# A nanobody against a ParE-like toxin

The surface this nanobody covers has two parts: a set of strands, where charged side chains lie among aromatic ones, and a neighboring helical face that mixes lysines with hydrophobic residues. It belongs to a ParE-like toxin domain protein from a type II toxin-antitoxin system of Campylobacterales. All structures and outcomes here come from a structural model, so they are plausible predictions that no experiment has checked.

The target sequence: MIFKEEFHPKIKSDLKQIDKGVVEKIKILHLNNILQDPCRYEPLKGSLSNLYSYHFRENKVEYRIAYEVKEETVIFYYMIGKRENLYKNIETRI

The starting nanobody: QVQLQESGGGLVQAGGSLRLSCAASGRTFSDLIMGWFRQAPGKEREFVAAISSGGRFTYDADSVKGRFAISRDNAKNTVYLQMNSLKPEDTAVYYCAAGYTSFLPDDESYYVYWGQGTQVTVSS

Predicted complex (target, then binder):
């Protein structure tokens, strides 16, 4: 199955706050890891448990990619950012 | 394979409106991210707007935000660009495009299918 990938519009601003070298790694490595097995990663807590959090570390910084899997064919990405920003901001995007 | 055909271009006075249509033929229009790009003479092609496959998300270039609205009708396999408050700087050939991801919706390399373009001319 091929997944379609759809990104929340505010991810554009998320990426502007991330080093360009790390954005390239997100593009060529981390998004592909998610596509290989999107349901293998950690669900978020509580009312957000239908979302997943992919974790990675680049240049000693902890990052999170928050996303949802719909109908086993579509991945909706809500946020890409540093670990400390995820829980602070994600509810405004759901 | 998907074929895209734009229509609705033409000559309009500044401040006016136009609605572009892009009809898709072939399979699975409802699976595609749809976008509009434009190219003015002597300039590089630039992103205008895009819409997710279900229509949940829209993406607009800053230069057209608030003036242009992208929409789609999956039953008719058609995407639209409503252009209001047109300016002479909006004069360009407008291209419809389709792809499978909206990671960077303004990145042309993510769009796999392209139409031939329709001319929009805005007179002052």
């Amino acid at each position: 199955m091929i997944f379609k990938e759809e990104f929340h519009p505010k991810i554009k601003s998320d990426l502007k706050q991330i080093d360009k070298g790390v954005v390239e790694k997100i593009k060529i490595l981390h998004l592909n890891n998610i596509l290989q097995d999107p349901c293998r990663y950690e669900p978020l807590k509580g009312s957000l448990s239908n979302l997943y959090s992919y974790h990675f570390r680049e240049n000693k910084v902890e990052y999170r990619i928050a996303y949802e899997v719909k109908e086993e064919t579509v991945i909706f990405y809500y946020m890409i950012g540093k670990r400390e920003n995820l829980y602070k901001n994600i509810e405004t995007r759901i | 394979q998907v074929q895209l055909q734009e229509s609705g271009g033409g000559l309009v006075q500044a401040g006016g409106s136009l609605r572009l249509s892009c009809a898709a033929s072939g399979r699975t229009f409802s699976d595609l991210i749809m976008g509009w790009f434009r190219q003015a003479p002597g300039k590089e092609r630039e992103f205008v707007a895009a819409i997710s496959s279900g229509g949940r998300f829209t993406y607009d270039a800053d230069s057209v935000k608030g003036r242009f609205a992208i929409s789609r009708d999956n039953a008719k396999n058609t995407v639209y660009l409503q252009m209001n408050s047109l300016k002479p700087e909006d004069t360009a050939v407008y291209y419809c495009a389709a792809g499978y991801t909206s990671f960077l919706p303004d990145d042309e390399s993510y769009y796999v299918y392209w139409g031939q373009g329709t001319q929009v001319t805005v007179s002052s």

Numbering runs sequentially along each chain, without an antibody scheme. At the outset, the binder's CDR1 and CDR2 face the strands, while CDR3 hydrogen-bonds to the target's backbone at Glu5 and Phe7 and reaches onto the helices. Every substitution is made in the binder, on the running best.

## The strand edge and the helical face

Variant 1, S53A/F103M, is predicted to be neutral. In CDR2, Ala53 gives up serine's hydrogen bonds to the target's Glu6. In CDR3, Met103 keeps phenylalanine's contacts with the target's Phe7, Leu15, Lys27 and Leu31 but loses Ile26, while the binder's Tyr110 gains a hydrogen bond to Lys27. The starting design stays.

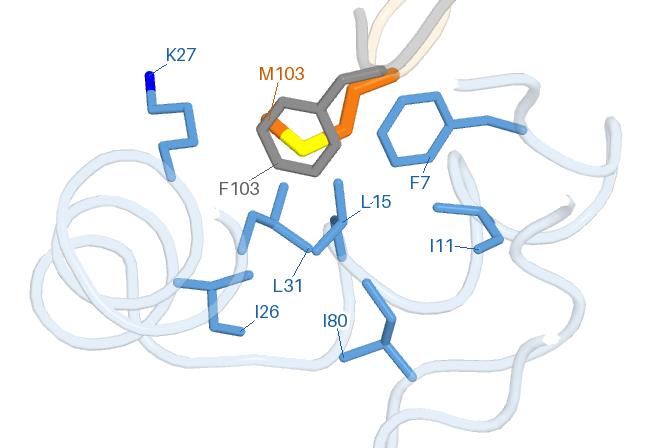
F103M, with the old side chain in gray, the new one in orange, and target residues including Phe7, Leu15 and Leu31 in blue. Here and below, any dashes link polar atoms that lie close in one sampled model; the discussion ignores those that don't recur across predictions.

Variant 2, Y59S, is predicted to diminish binding and is set aside. Tyr59 in CDR2 hydrogen-bonds to the backbone of the target's Phe7 and rests against Pro9. Serine is probably too short for either job, and the model no longer places the binder reliably.

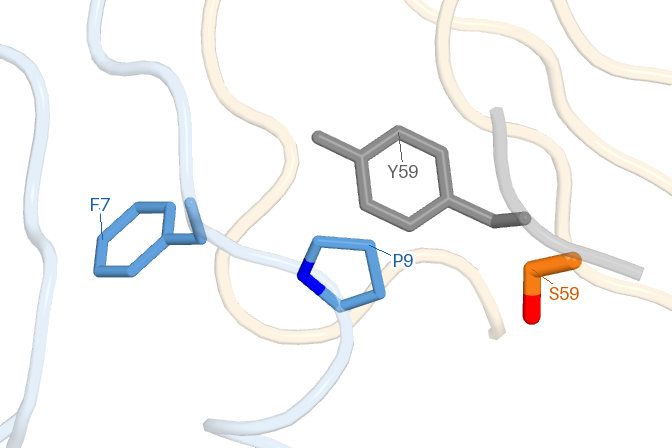
Y59S beside the target's Phe7 and Pro9.

With variant 3, L104F, the modelled interface improves greatly. Leucine at this CDR3 position only grazes the target's Leu15, whereas phenylalanine settles against Val23. The larger ring plausibly covers more hydrophobic surface on the helical face. This becomes the running best.

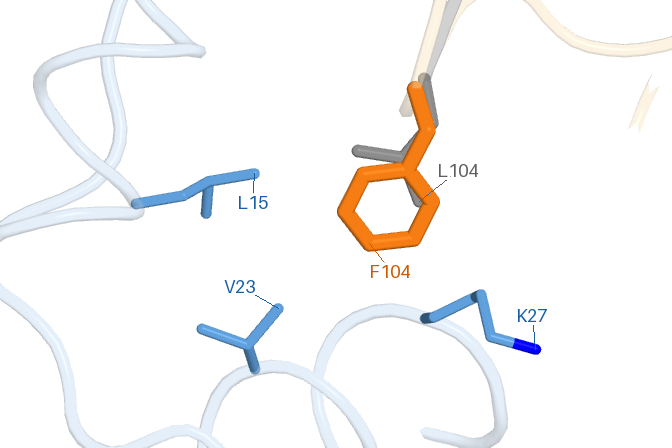
L104F with the target's Leu15, Val23 and Lys27.

Variant 4, S30Q/G55K/F103W, is computed to be highly unfavorable. Beforehand, the backbone of Ser30 in CDR1 bonds to the target's Lys4, Gly55 in CDR2 skims Glu6, and Phe103 occupies its hydrophobic patch. All the replacements are larger, so crowding is possible, but there is no dependable complex to inspect.

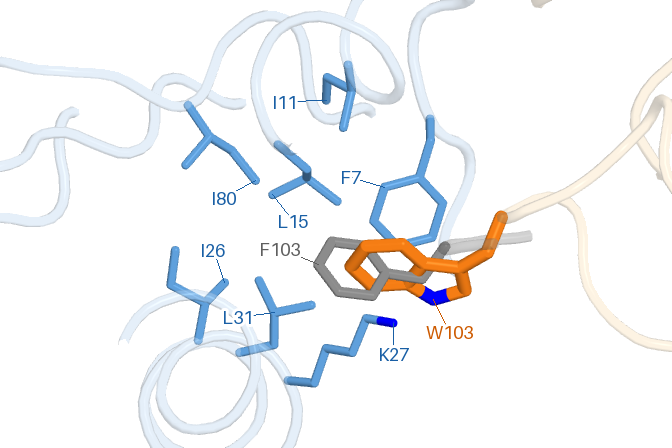
F103W among the target's Phe7, Leu15, Ile26 and Leu31.

Variant 5, S52L/F103L, is predicted to destabilize the complex severely, leaving its geometry uncertain. Leucine cannot reproduce the hydrogen bond from Ser52 in CDR2 to the target's Glu6, and at 103 it offers less surface than a ring. Either could matter.

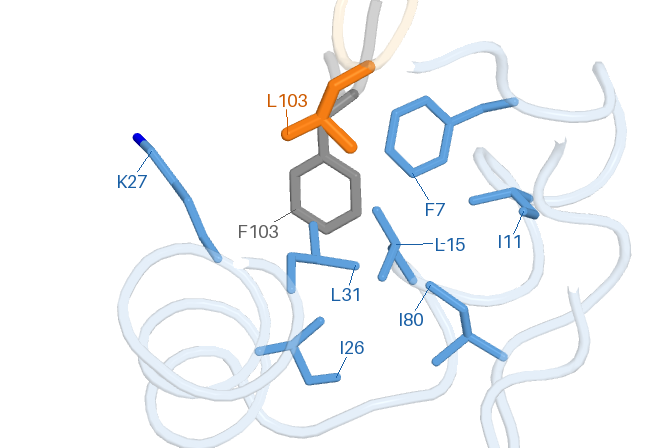
F103L near the target's Phe7, Leu15 and Leu31.

For variant 6, R56K/F103Q, the modelled interface deteriorates sharply, and again no trustworthy arrangement emerges. Arg56 in CDR2 normally forms a salt bridge with the target's Glu68, leans on Phe76 and hydrogen-bonds to Tyr78. Lysine keeps the charge without the broad guanidinium group, while Gln103 brings a polar amide to a greasy site. The running best still carries only L104F.

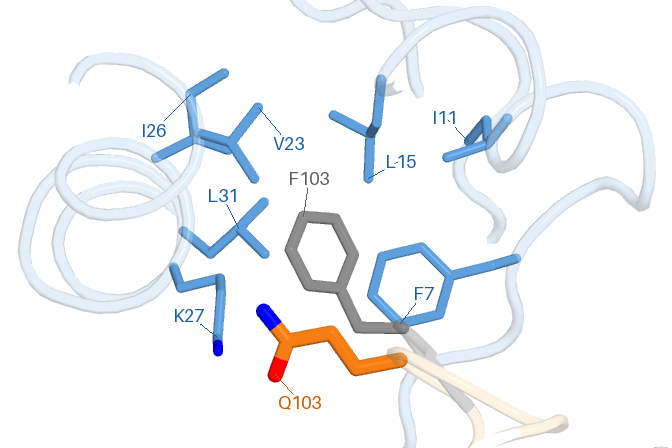
F103Q with the target's Phe7, Leu15, Ile26 and Leu31.

## Around the target's Glu6

Variant 7, S52G/G54R, is predicted to boost binding. Gly52 surrenders serine's hydrogen bond to the target's Glu6, but the backbones of the binder's Arg56 and Phe57 now bond to that residue. Arg54 keeps its own backbone bond there and adds contact with the target's Val74 and Phe76, while the binder's Ser30 lets go of Lys4. Perhaps glycine lets CDR2 close around the glutamate, though the two effects cannot be separated. Both substitutions carry forward.

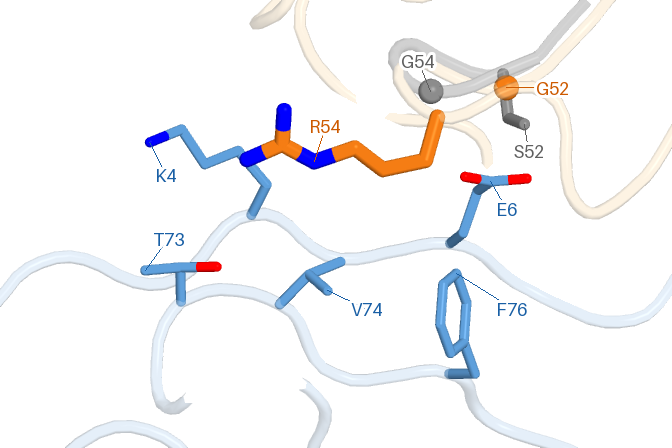
S52G/G54R with the target's Glu6, Val74 and Phe76.

Variant 8, R56H/S102Y, is predicted to be strongly deleterious, and the binder's position becomes uncertain. Histidine lacks the reach that takes Arg56 to the target's Phe76 and Tyr78. In CDR3, a bulky tyrosine replaces Ser102, whose small hydroxyl bonds to the backbone of the target's Phe7. Neither is kept.

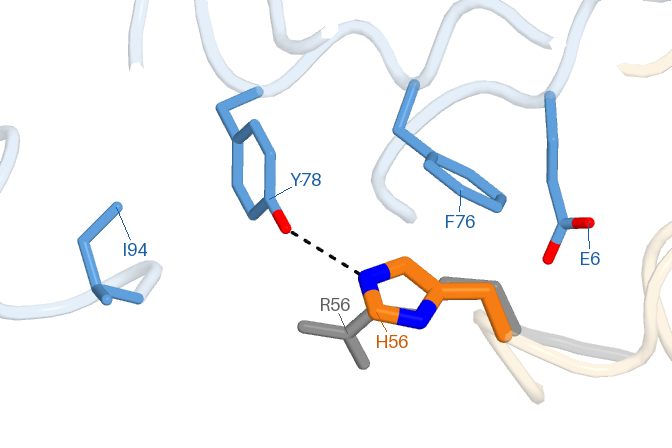
R56H near the target's Glu6, Phe76 and Tyr78.

Variant 9, S53W/R54S, is computed to be favorable. Where Ser53 hardly meets the target, tryptophan spreads across Lys4, Glu5, Glu6 and Val74 and hydrogen-bonds to the Glu5 backbone. Ser54 loses arginine's contact with Val74, keeps Phe76 and adds a side-chain bond to Glu6. The binder's Arg56 trades its backbone bond to Glu6 for the Glu68 salt bridge, though it comes near the like-charged Lys70. A broad ring beside a small hydroxyl seems to suit these strands, and the pair joins the running best.

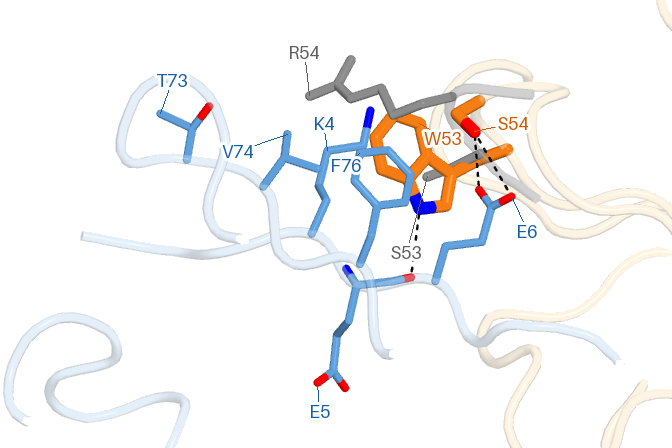
S53W/R54S with the target's Lys4, Glu5, Glu6, Val74 and Phe76.

## CDR1 and the hydrophobic patch

Variant 10, D31Q/F103M, leaves predicted binding about where it was. In CDR1, uncharged Gln31 forfeits aspartate's salt bridge to the target's Lys4. Met103 keeps the same partners as phenylalanine, and the neighboring Phe104 gains contact with the target's Leu15 and Lys27. These changes may offset each other, and the running best stands.

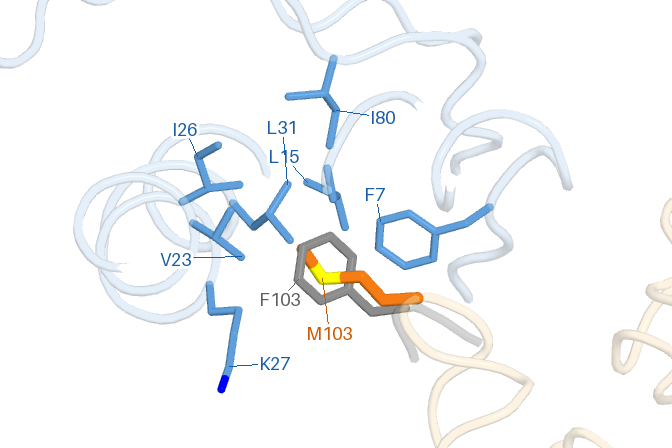
F103M with the target's Phe7, Leu15, Lys27 and Leu31.

Variant 11, D31Q/I33L/F103M, is predicted to stabilize the complex. The salt bridge goes again, and Met103 and Phe104 behave as in variant 10. The only difference from that variant is I33L in CDR1, which points to it as the deciding substitution in this setting. Yet neither isoleucine nor leucine steadily touches the target here, so the contacts do not explain the gain. All three are adopted.

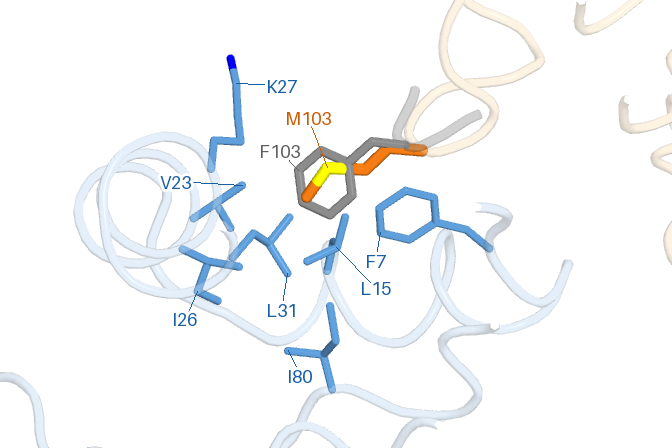
F103M amid the target's Phe7, Leu15, Val23, Lys27 and Leu31.

## CDR2 and CDR3 at close quarters

Variant 12, G52M/S54A, is predicted to diminish binding markedly. Met52 presses against the target's Glu6, Ala54 lacks the hydroxyl that bonded to it, and the binder's Trp53 loses its bond to the Glu5 backbone. Added contact apparently fails to make up for disturbed hydrogen bonding.

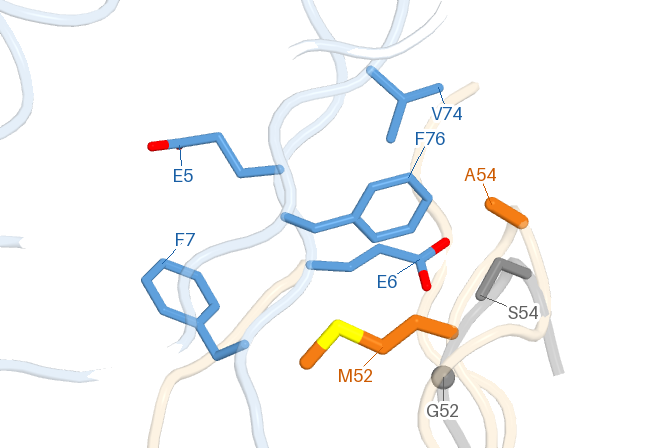
G52M/S54A around the target's Glu5, Glu6 and Phe76.

Variant 13, M103F/F104D, is computed to be unfavorable. Phe103 meets the same residues as methionine, while Asp104 exchanges the ring's contacts with the target's Leu15 and Lys27 for a salt bridge to Lys12. Read alongside variant 3, this suggests that hydrophobic cover at 104 is worth more than a charge pair.

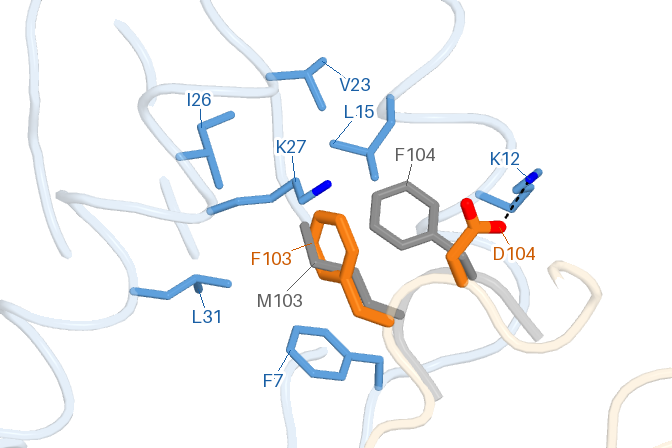
M103F/F104D with the target's Phe7, Lys12, Leu15 and Lys27.

The modelled interface deteriorates badly in variant 14, G52S/S102N. Ser52 regains its bond to the target's Glu6, and Asn102 keeps the bond to the Phe7 backbone while touching Glu6 and Phe7. However, the binder's Trp53 loses hydrogen bonds to Glu5 and Glu6, and Ser54 leaves Phe76. The extra atoms may be nudging CDR2 out of place.

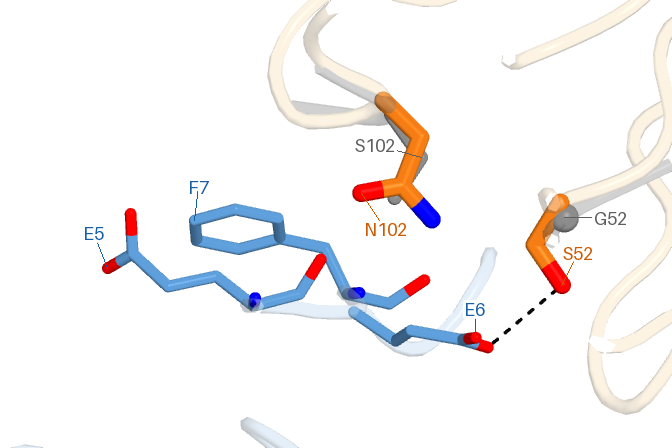
G52S/S102N beside the target's Glu5, Glu6 and Phe7.

Variant 15, G52R/F57L, is predicted to be severely deleterious, with no reliable placement. Arginine could complement the target's Glu6 in charge, but may find no room. Leucine also removes the CDR2 ring of Phe57, which spans the target's Glu6, Phe7, His8, Pro9 and Tyr78.

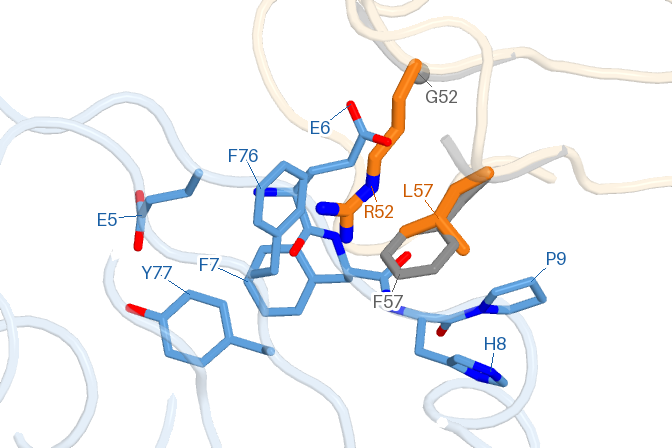
G52R/F57L, laid onto the earlier design's pose, near the target's Glu6, Phe7, His8 and Pro9.

Variant 16, T58R, is predicted to be neutral. At this CDR2 position, threonine and arginine alike merely brush the target's Pro9, so the side chain probably contributes little. Thr58 stays.

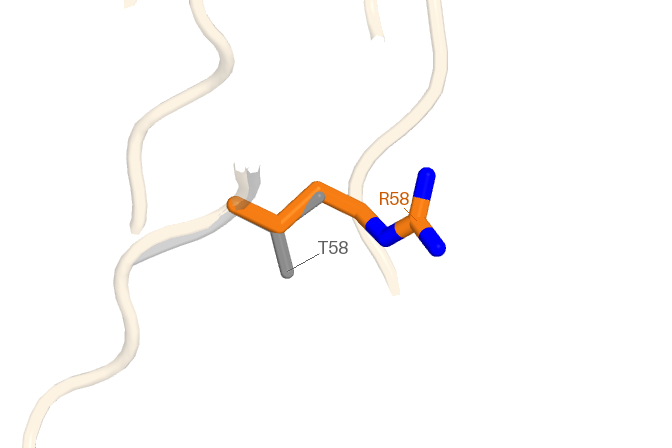
T58R, with no target residue close enough to be drawn.

Variant 17, W53R/F57T/T58M, is computed to be very unfavorable, and the model cannot settle on a complex. Position 58 is peripheral, but the other substitutions remove both the tryptophan over the target's Lys4 and Val74 and the phenylalanine over His8 and Pro9. Losing that much flat surface is a likely explanation.

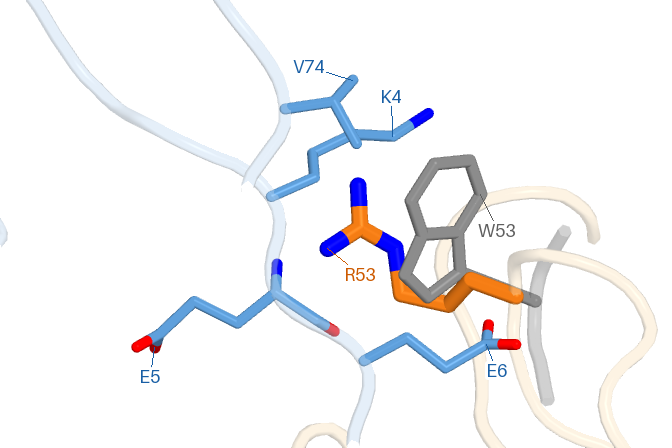
W53R, laid onto the earlier design's pose, with the target's Lys4, Glu5, Glu6 and Val74.

## The charged rim

Variant 18, R56K/S102L/D106F, is predicted to destabilize the complex substantially. Lys56 still reaches the target's Phe76 and Tyr78 but misses Glu68. Leu102 cannot hydrogen-bond to the Phe7 backbone through its side chain, and Phe106 in CDR3 touches the target's Lys12 without aspartate's salt bridge. The binder's Trp53 and Tyr110 also lose hydrogen bonds, so the cost may be shared.

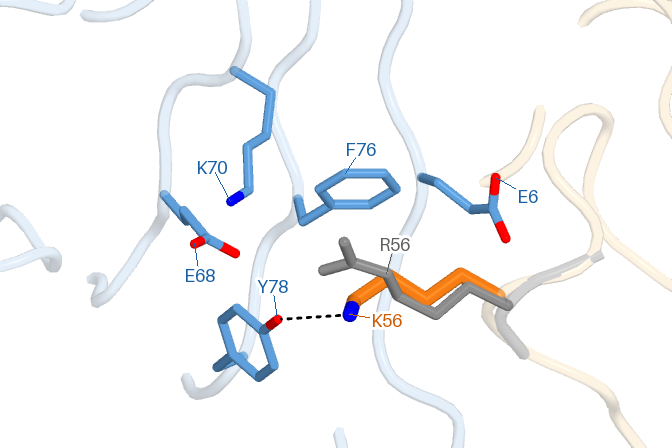
R56K with the target's Glu68, Lys70, Phe76 and Tyr78.

Variant 19, M103L/P105D/D106Y, is predicted to diminish binding greatly. Asp105, replacing a CDR3 proline with no steady target contact, takes over the Lys12 salt bridge that Tyr106 cannot make. Leu103, however, retains only the target's Phe7, while the binder's Phe104 loses Leu15 and Tyr110 its bond to Lys27. The loop seems to loosen from the helices, perhaps partly for want of proline's rigidity.

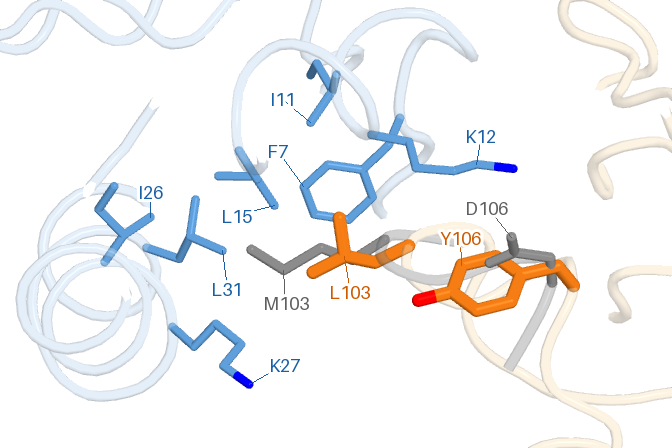
M103L/D106Y with the target's Phe7, Lys12, Leu15, Lys27 and Leu31.

## What the target wants

The overall best is variant 11, which differs from the start by D31Q/I33L/S52G/S53W/G54S/F103M/L104F. It is computed to be far more favorable, with a confidently modelled interface.

Its sequence: QVQLQESGGGLVQAGGSLRLSCAASGRTFSQLLMGWFRQAPGKEREFVAAIGWSGRFTYDADSVKGRFAISRDNAKNTVYLQMNSLKPEDTAVYYCAAGYTSMFPDDESYYVYWGQGTQVTVSS

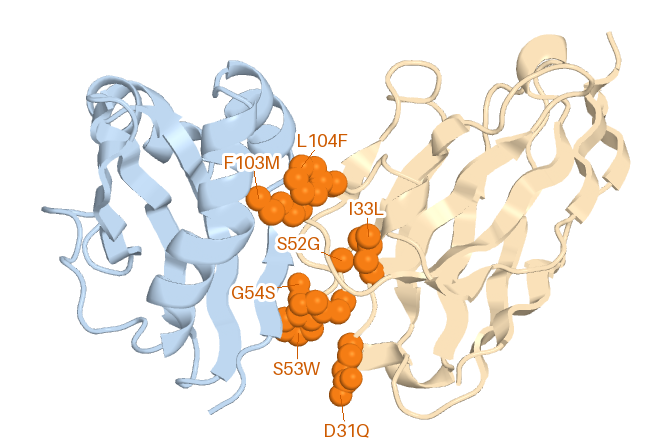
The whole final complex, with the target in pale blue, the binder in pale orange and side chains that differ from the start as orange spheres.

On the strands, the predictions favor a CDR2 that surrounds the target's Glu6 with hydrogen bonds, using glycine at 52 and serine at 54. Aromatic side chains at 53, 57 and 59 cover the neighboring surface, and Arg56 reaches Glu68 and Tyr78. In CDR3, a small hydroxyl at 102 suits the target's Phe7 backbone.

On the helices, they favor methionine or phenylalanine at 103, phenylalanine at 104, an aspartate at 106 facing the target's Lys12, and Tyr110 beside Lys27. Leucine is preferred at 33 for reasons the contacts do not reveal, while 58 tolerates arginine and the salt bridge from 31 appears dispensable.

The predictions argue against shrinking Tyr59 and, less certainly because those substitutions come in combinations, against enlarging 52 or 102, replacing Arg56, removing the rings at 53 and 57, or putting polar side chains at 103 and 104.